Designing a Minibinder for Ribosomal Protein S8

A protein surface that mixes hydrocarbon with charge poses a chemical problem: a binder must cover the nonpolar groups without stranding polar ones away from water. The site considered here, on ribosomal protein S8 from Ceraceosorus, is such a mixture, with aliphatic, aromatic and charged side chains spread over helices, strands and loops. Every structure and outcome described below is computed, and none is measured.

The target sequence is: MLAHDLCAMIQNGARGRIRSVPLPFTKRALNLSSVLLKHGFLYNVTLGTHEGPSPSSWHQATSDGSRKIWLDIKYTSDQSPVLRQLNVVSKPSKRIFVDEKDLLLLCTGRRAAFVPPFRTGEIGIVDAGEHGWCEAREAIERKWQGELVARAM

The starting binder, 90 residues long, is: GEEYLRFLAENPNKGFTLEEIEEIVDAIVDRLIEEGFLSPDTSEEYIDELKGKLFLGIFLGVIDVSKDDFGSREFLEEIVKIANEEVERR

Predicted complex (target, then binder):
Amino acid sequence: MLAHDLCAMIQNGARGRIRSVPLPFTKRALNLSSVLLKHGFLYNVTLGTHEGPSPSSWHQATSDGSRKIWLDIKYTSDQSPVLRQLNVVSKPSKRIFVDEKDLLLLCTGRRAAFVPPFRTGEIGIVDAGEHGWCEAREAIERKWQGELVARAM
Amino acid sequence: GEEYLRFLAENPNKGFTLEEIEEIVDAIVDRLIEEGFLSPDTSEEYIDELKGKLFLGIFLGVIDVSKDDFGSREFLEEIVKIANEEVERR
């Protein structure tokens, strides 16, 4: 499943004030979920199936199509989602790759790699290849580089 | 919380594939039974739930398996401690 589809599923859920959003059980979806959880956009992540969050049902499931990752969307006291925007950056038509210099520029208010800088409170979600997915500042700290998959605020 | 701070630390398990994590989970549960932390009569439902939770904990890096000592008694005792904390929160 493309990053565009994953971002759309999460955003549609958040805009609809859905408590929990199911994603297909893939490494890409797990990675995206992990970064969002780490950065405070989600209350929780739970493995399950199309019937709901249930680690036991997830383990019993015999087909990839039935396995899901359930994301509990975080909301403020006025019921607005903490995740205000989740936009895909790198697309099949134009892949966006960022190195440490690009990330430094983007994190300090400068345009780089054909994209605008990160806004206040916005994070970049980077696929660092063998290192997994990480946030842009984490990538800078570890001197990793890769595909700028999405941005979240 | 304390889990949030641990989660913010570097994930020691990033080099494992999803299949490797499932194999490690199975090995951990087998060891828990062998070492007497779980009864051989433990329900299938409980075992399945534990495996699902272990998988996610390992993927997120909350449970460190990078040292390849996840069959040791010290490691298994930590798993039991974590599982008991989950029960208390319910």

Each candidate carries one or more mutations and is compared with the parent sequence, the best design so far. Mutated positions always belong to the binder.

The first candidate is F7->A/F55->I. The binder's F7 lies in a loop against target L37 and K38, while F55, in helix 2, meets target F25, L47 and W58. The pair yields a binder predicted to grip the target far less firmly than the parent sequence does. No reliable bound structure emerges. Losing nonpolar surface at two separate patches is a likely cause, though the share of each mutation is unknown.

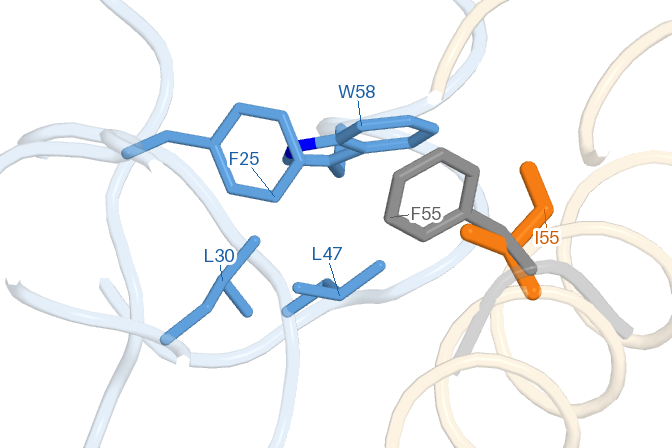
F55->I beside target F25, L30, L47 and W58, with the old side chain gray, the new one orange and target residues blue. These views use one predicted model apiece and draw its polar contacts as dashes; the description keeps to bonds found in a majority of the models.

In D48->E/F59->E, both positions lie in helix 2. D48 rests against target S56 and hydrogen-bonds to H59 and Q60, and F59 covers target L30 and N31. Once these mutations are made, the predicted interaction is severely undermined, and the binder's placement becomes uncertain. A carboxylate facing leucine could be costly, as could extra length at position 48.

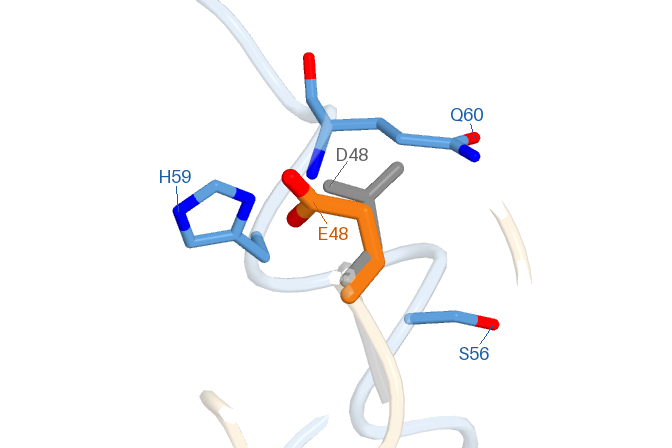
D48->E near target S56, H59 and Q60, with the variant laid onto the earlier design's pose.

E22->H/K51->E alters two charges. E22, in helix 1, touches target W58 and forms a salt bridge with R67, while K51, in helix 2, lies along target H59. The modelled interface is far less stable, with no trustworthy arrangement of the chains. Mostly neutral histidine would replace the salt bridge poorly, but the charge reversal at position 51 may also contribute.

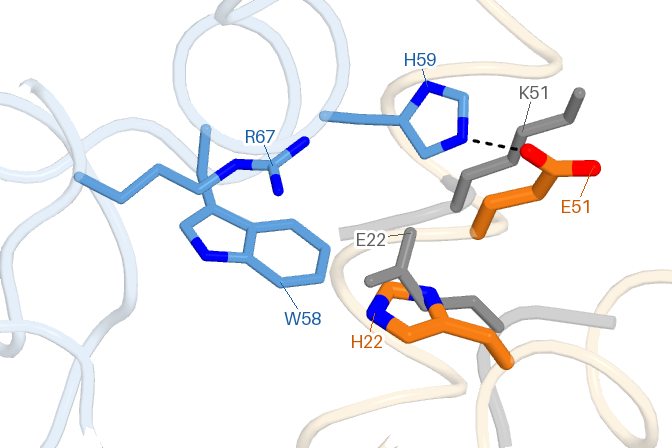
E22->H and K51->E with target W58, H59 and R67.

E45->F/G52->Y puts aromatic rings on helix 2, where E45 grazes target S56 and G52 just reaches target L47, P55 and W58. If you make these mutations, predicted binding drops sharply, leaving no dependable model of the complex. Glycine may be what lets the helix approach closely, so crowding by tyrosine is a reasonable but untested explanation.

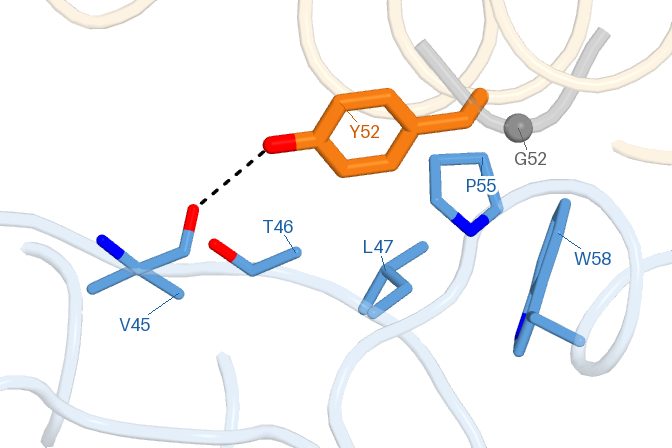
G52->Y among target V45, T46, L47, P55 and W58.

L8->W enlarges a loop residue that leans on target K38. It yields a binder expected to hold the target about as firmly as the parent sequence does. The tryptophan meets target E138 instead, and the binder's F7 loses touch with target L37. The loop seems to trade contacts without net benefit, and leucine is retained.

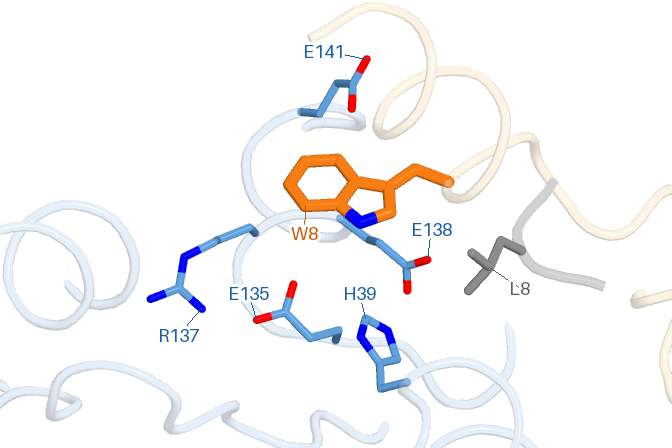
L8->W near target H39, E135, R137, E138 and E141, with the old binder laid onto the new pose.

E49->D shortens an acidic side chain in helix 2 that contacts target S56. Once it is made, the predicted interaction is strengthened. D49 only brushes target P55 and S56, but the binder's L5 now reaches target L37, and a backbone hydrogen bond links its A9 to target R142. The shorter side chain may let the whole binder settle differently. This candidate becomes the parent sequence.

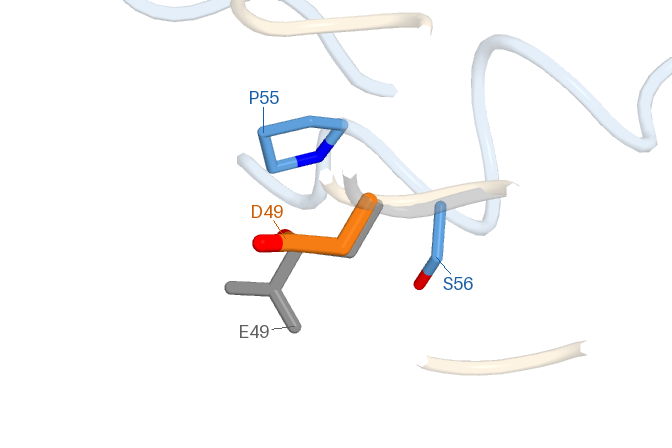
E49->D beside target P55 and S56.

F59->M replaces the ring that now lies across target K27, L30 and N31. The computed interface is much less stable, and the binder finds no well-defined position. Because methionine is also hydrophobic, this single mutation suggests that the site needs the broad, rigid face of phenylalanine.

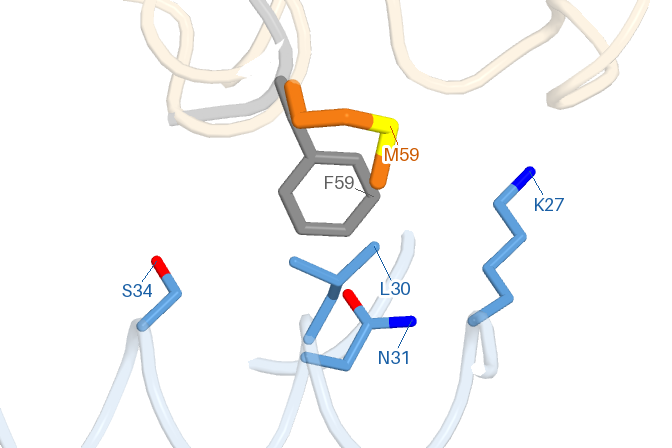
F59->M with target K27, L30, N31 and S34.

L56->Q changes a helix 2 residue seated on target V45 and L47. If you make this mutation, predicted binding falls steeply, and no credible complex is obtained. Glutamine is similar in size, but its amide would probably give up water without finding hydrogen-bond partners among these aliphatic side chains.

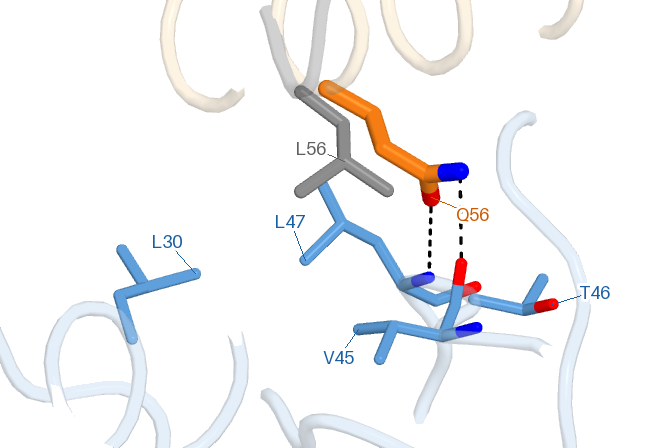
L56->Q with target L30, V45, T46 and L47.

In K14->N/D49->R/F59->K, the loop residue K14 starts out against target H131 and G132, hydrogen-bonded to the backbone of W133. D49 skims target P55 and S56, and F59 covers target K27, L30 and N31. The three mutations yield a binder with a far weaker predicted grip and no settled binding mode. Removing F59 could suffice, judging by the methionine variant, so little is learned about the other two positions.

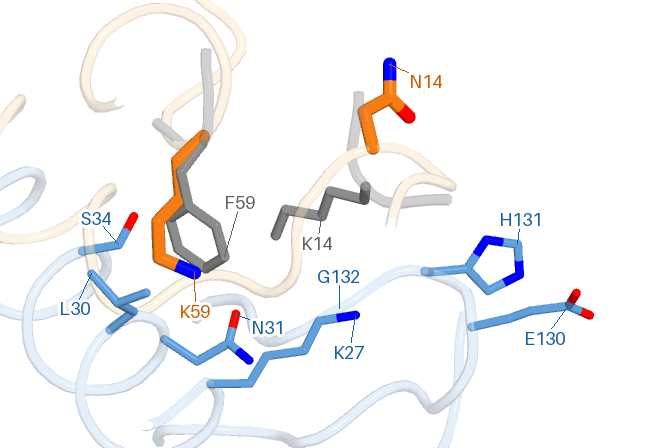
K14->N and F59->K near target K27, L30, N31, S34, E130, H131 and G132, with the variant laid onto the earlier design's pose.

A9->E/L60->M pairs a loop position that has a backbone hydrogen bond to target R142 with a helix 2 position touching target S34. Once both are changed, the modelled interaction is strengthened. M60 extends over target S34, L37 and V45, while E9 keeps the hydrogen bond but approaches the like charge of target E141. Methionine's longer reach is an attractive explanation, although neither mutation is tested alone. Both enter the parent sequence.

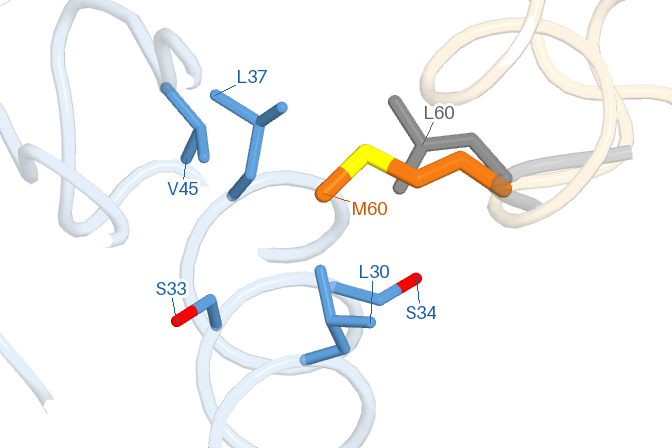
L60->M with target L30, S33, S34, L37 and V45.

L18->R/E34->S affects helix 1, where L18 nestles against target F25, K27 and L30, and E34 has no lasting contact with the target. The resulting interface is predicted to be far less stable. R18 still meets target F25 and forms a salt bridge with D64, but leaves K27 and L30 and approaches the positive R67. The binder's E10 and E22 also lose contact with target W144 and W58, respectively. The new ion pair apparently cannot repay the lost packing, though S34 might also weaken the binder's helix.

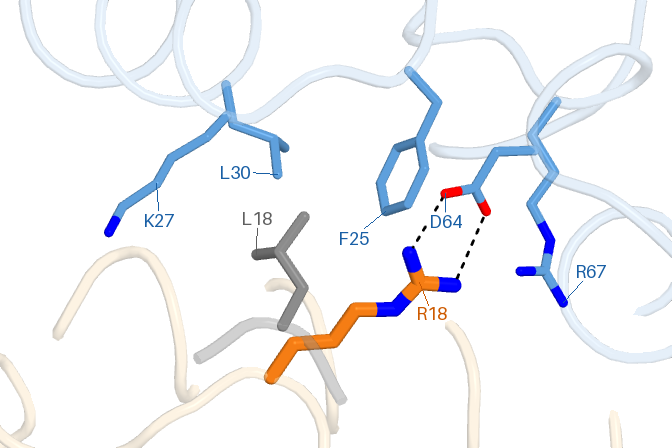
L18->R with target F25, K27, L30, D64 and R67.

In E10->K/D48->S/S72->D, the loop residue E10 begins against target R142 and W144, D48 bonds to target H59 and Q60, and S72 has no regular partner on the target. If you make all three mutations, predicted binding stays about level. K10 touches only R142, S48 keeps the contacts of aspartate, and D72 remains unengaged. The changes may be individually mild or may cancel, and they are not adopted.

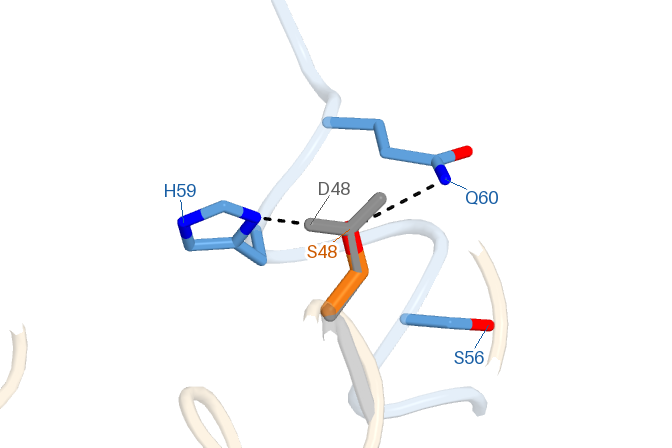
D48->S with target S56, H59 and Q60.

N84->I changes a helix 3 residue with no persistent target contact. It yields a binder predicted to grip about as firmly as the parent sequence. Isoleucine likewise stays off the interface, which probably explains the indifference, and the asparagine is kept.

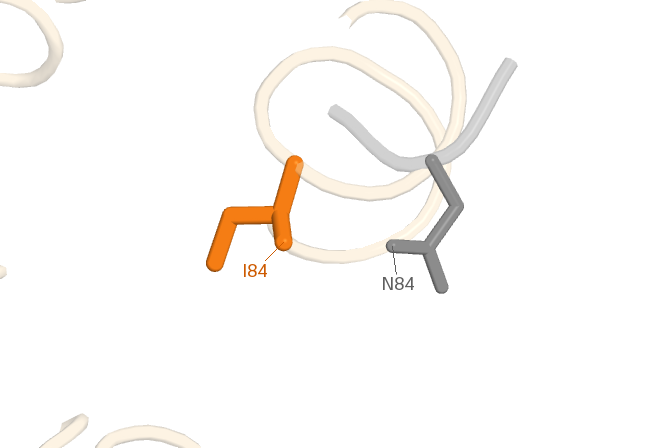
N84->I with the old binder laid onto the new pose and no target residue close enough to draw.

D48->I/K53->R/M60->L alters the residue hydrogen-bonded to target H59 and Q60, a helix 2 lysine resting on target P55, and the methionine spanning target S34, L37 and V45. Once these mutations are made, the predicted interaction is badly undermined, and the binder cannot be placed reliably. Leucine at position 60 is compatible with earlier complexes and arginine conserves the charge, so suspicion falls on isoleucine, whose side chain cannot form hydrogen bonds.

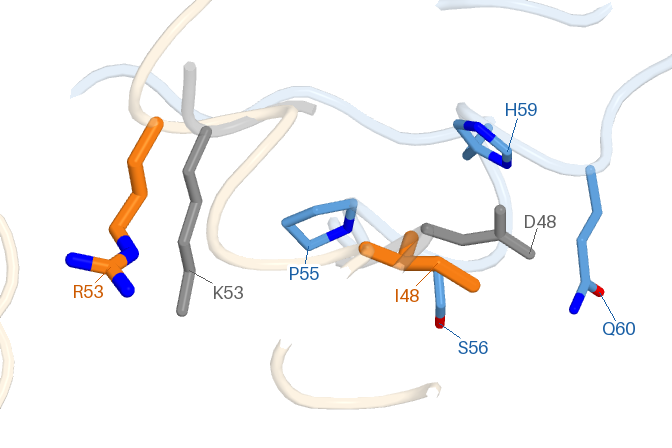
D48->I and K53->R with target P55, S56, H59 and Q60.

D48->S alone isolates the aspartate that contacts target S56, H59 and Q60. The modelled interface is about as stable as before. Serine preserves these contacts, including the hydrogen bonds to H59 and Q60, so a negative charge appears unnecessary here. The parent sequence is unchanged.

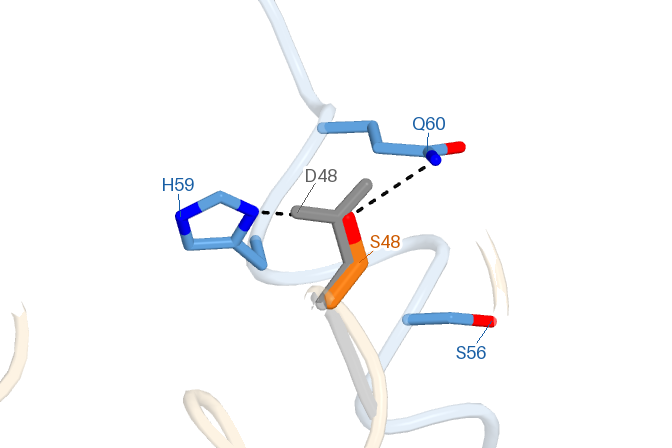
D48->S on its own beside target S56, H59 and Q60.

D48->Q places a longer, neutral side chain at the same site beside target S56, H59 and Q60. If you make this mutation, predicted binding goes down. Glutamine bonds to Q60 but no longer to H59, and the binder's E10 and L18 slip from target W144 and F25, respectively. Since serine is neutral too, length is a likelier cause than loss of charge.

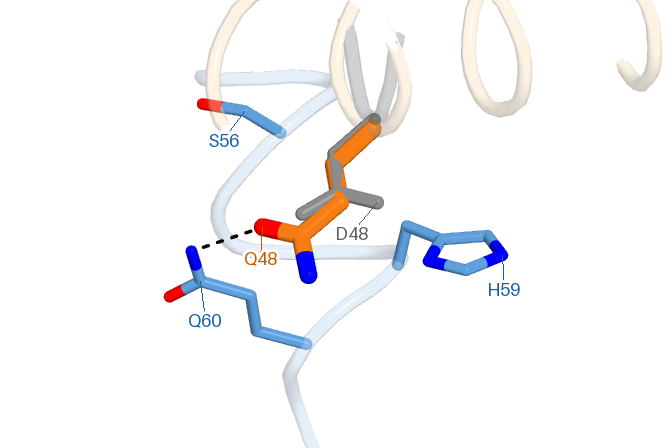
D48->Q with target S56, H59 and Q60.

E2->R/D48->S/K53->R combines a loop position lacking stable target contact, the hydrogen-bonding partner of target H59 and Q60, and the lysine on target P55. It yields a binder predicted to grip more firmly than the parent sequence. R2 stays unengaged, S48 and R53 keep their predecessors' partners, and the binder's E10 leaves target W144, so the contacts do not explain the gain. Serine alone makes little difference, which points to one or both arginines or to the combination. All three mutations are carried forward.

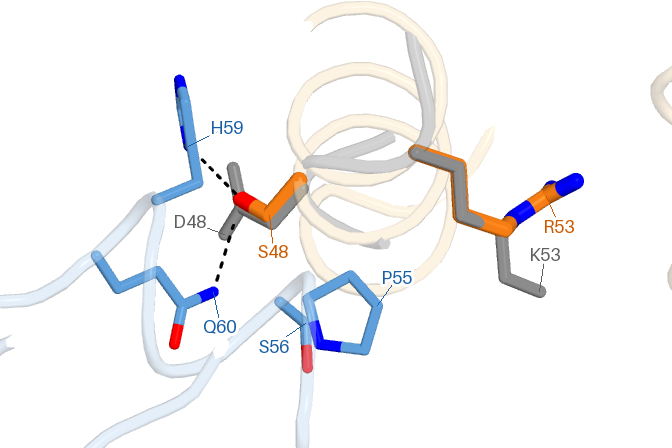
D48->S and K53->R with target P55, S56, H59 and Q60.

L18->W/S48->N enlarges both the leucine against target F25, K27 and L30 and the serine bonded to target H59 and Q60. Once they are replaced, the computed interaction is greatly undermined. W18 meets target F25, T26 and K27 but not L30, and N48 loses the bond to Q60. The binder's Y4 gains target N44, but its E22 loses target W58 and R67, and its F55 loses target L47. Tryptophan may wedge the helices away from the target, although asparagine could share the responsibility.

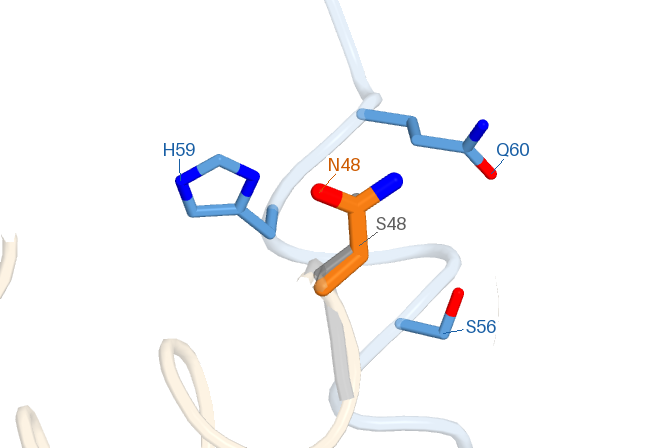
S48->N with target S56, H59 and Q60.

The best design therefore carries E2->R/A9->E/D48->S/E49->D/K53->R/L60->M. It is predicted to bind far better than the starting design, with a confidently modelled interface.

Its sequence is: GREYLRFLEENPNKGFTLEEIEEIVDAIVDRLIEEGFLSPDTSEEYISDLKGRLFLGIFMGVIDVSKDDFGSREFLEEIVKIANEEVERR

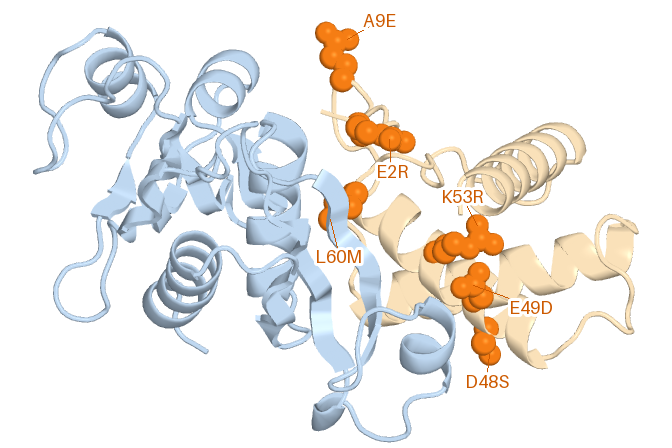
The whole final complex, with the target pale blue, the binder pale orange and side chains that differ from the start as orange spheres.

For this target, the predictions favor a closely fitted hydrophobic center. The clearest evidence supports the binder's F59 over target K27, L30 and N31, and its L56 on target V45 and L47. Combined mutations also suggest keeping F55 against target F25, L47 and W58, leucine at position 18, methionine at 60 beside target S34 and V45, and glycine at 52.

Around that center, the predictions favor a short polar residue at position 48, serine or aspartate, that bonds to both target H59 and Q60, and aspartate over glutamate at 49. The best model also pairs the binder's E22, E10 and E3 with target R67, R142 and K74, respectively, and rests R53 on target P55 and F7 on target L37 and K38, though none of these contacts is tested in isolation. The changes they disfavor are polar groups in the hydrophobic center, loss of the ring at 59, longer or nonpolar side chains at 48 and, less certainly, extra bulk at 18 or 52.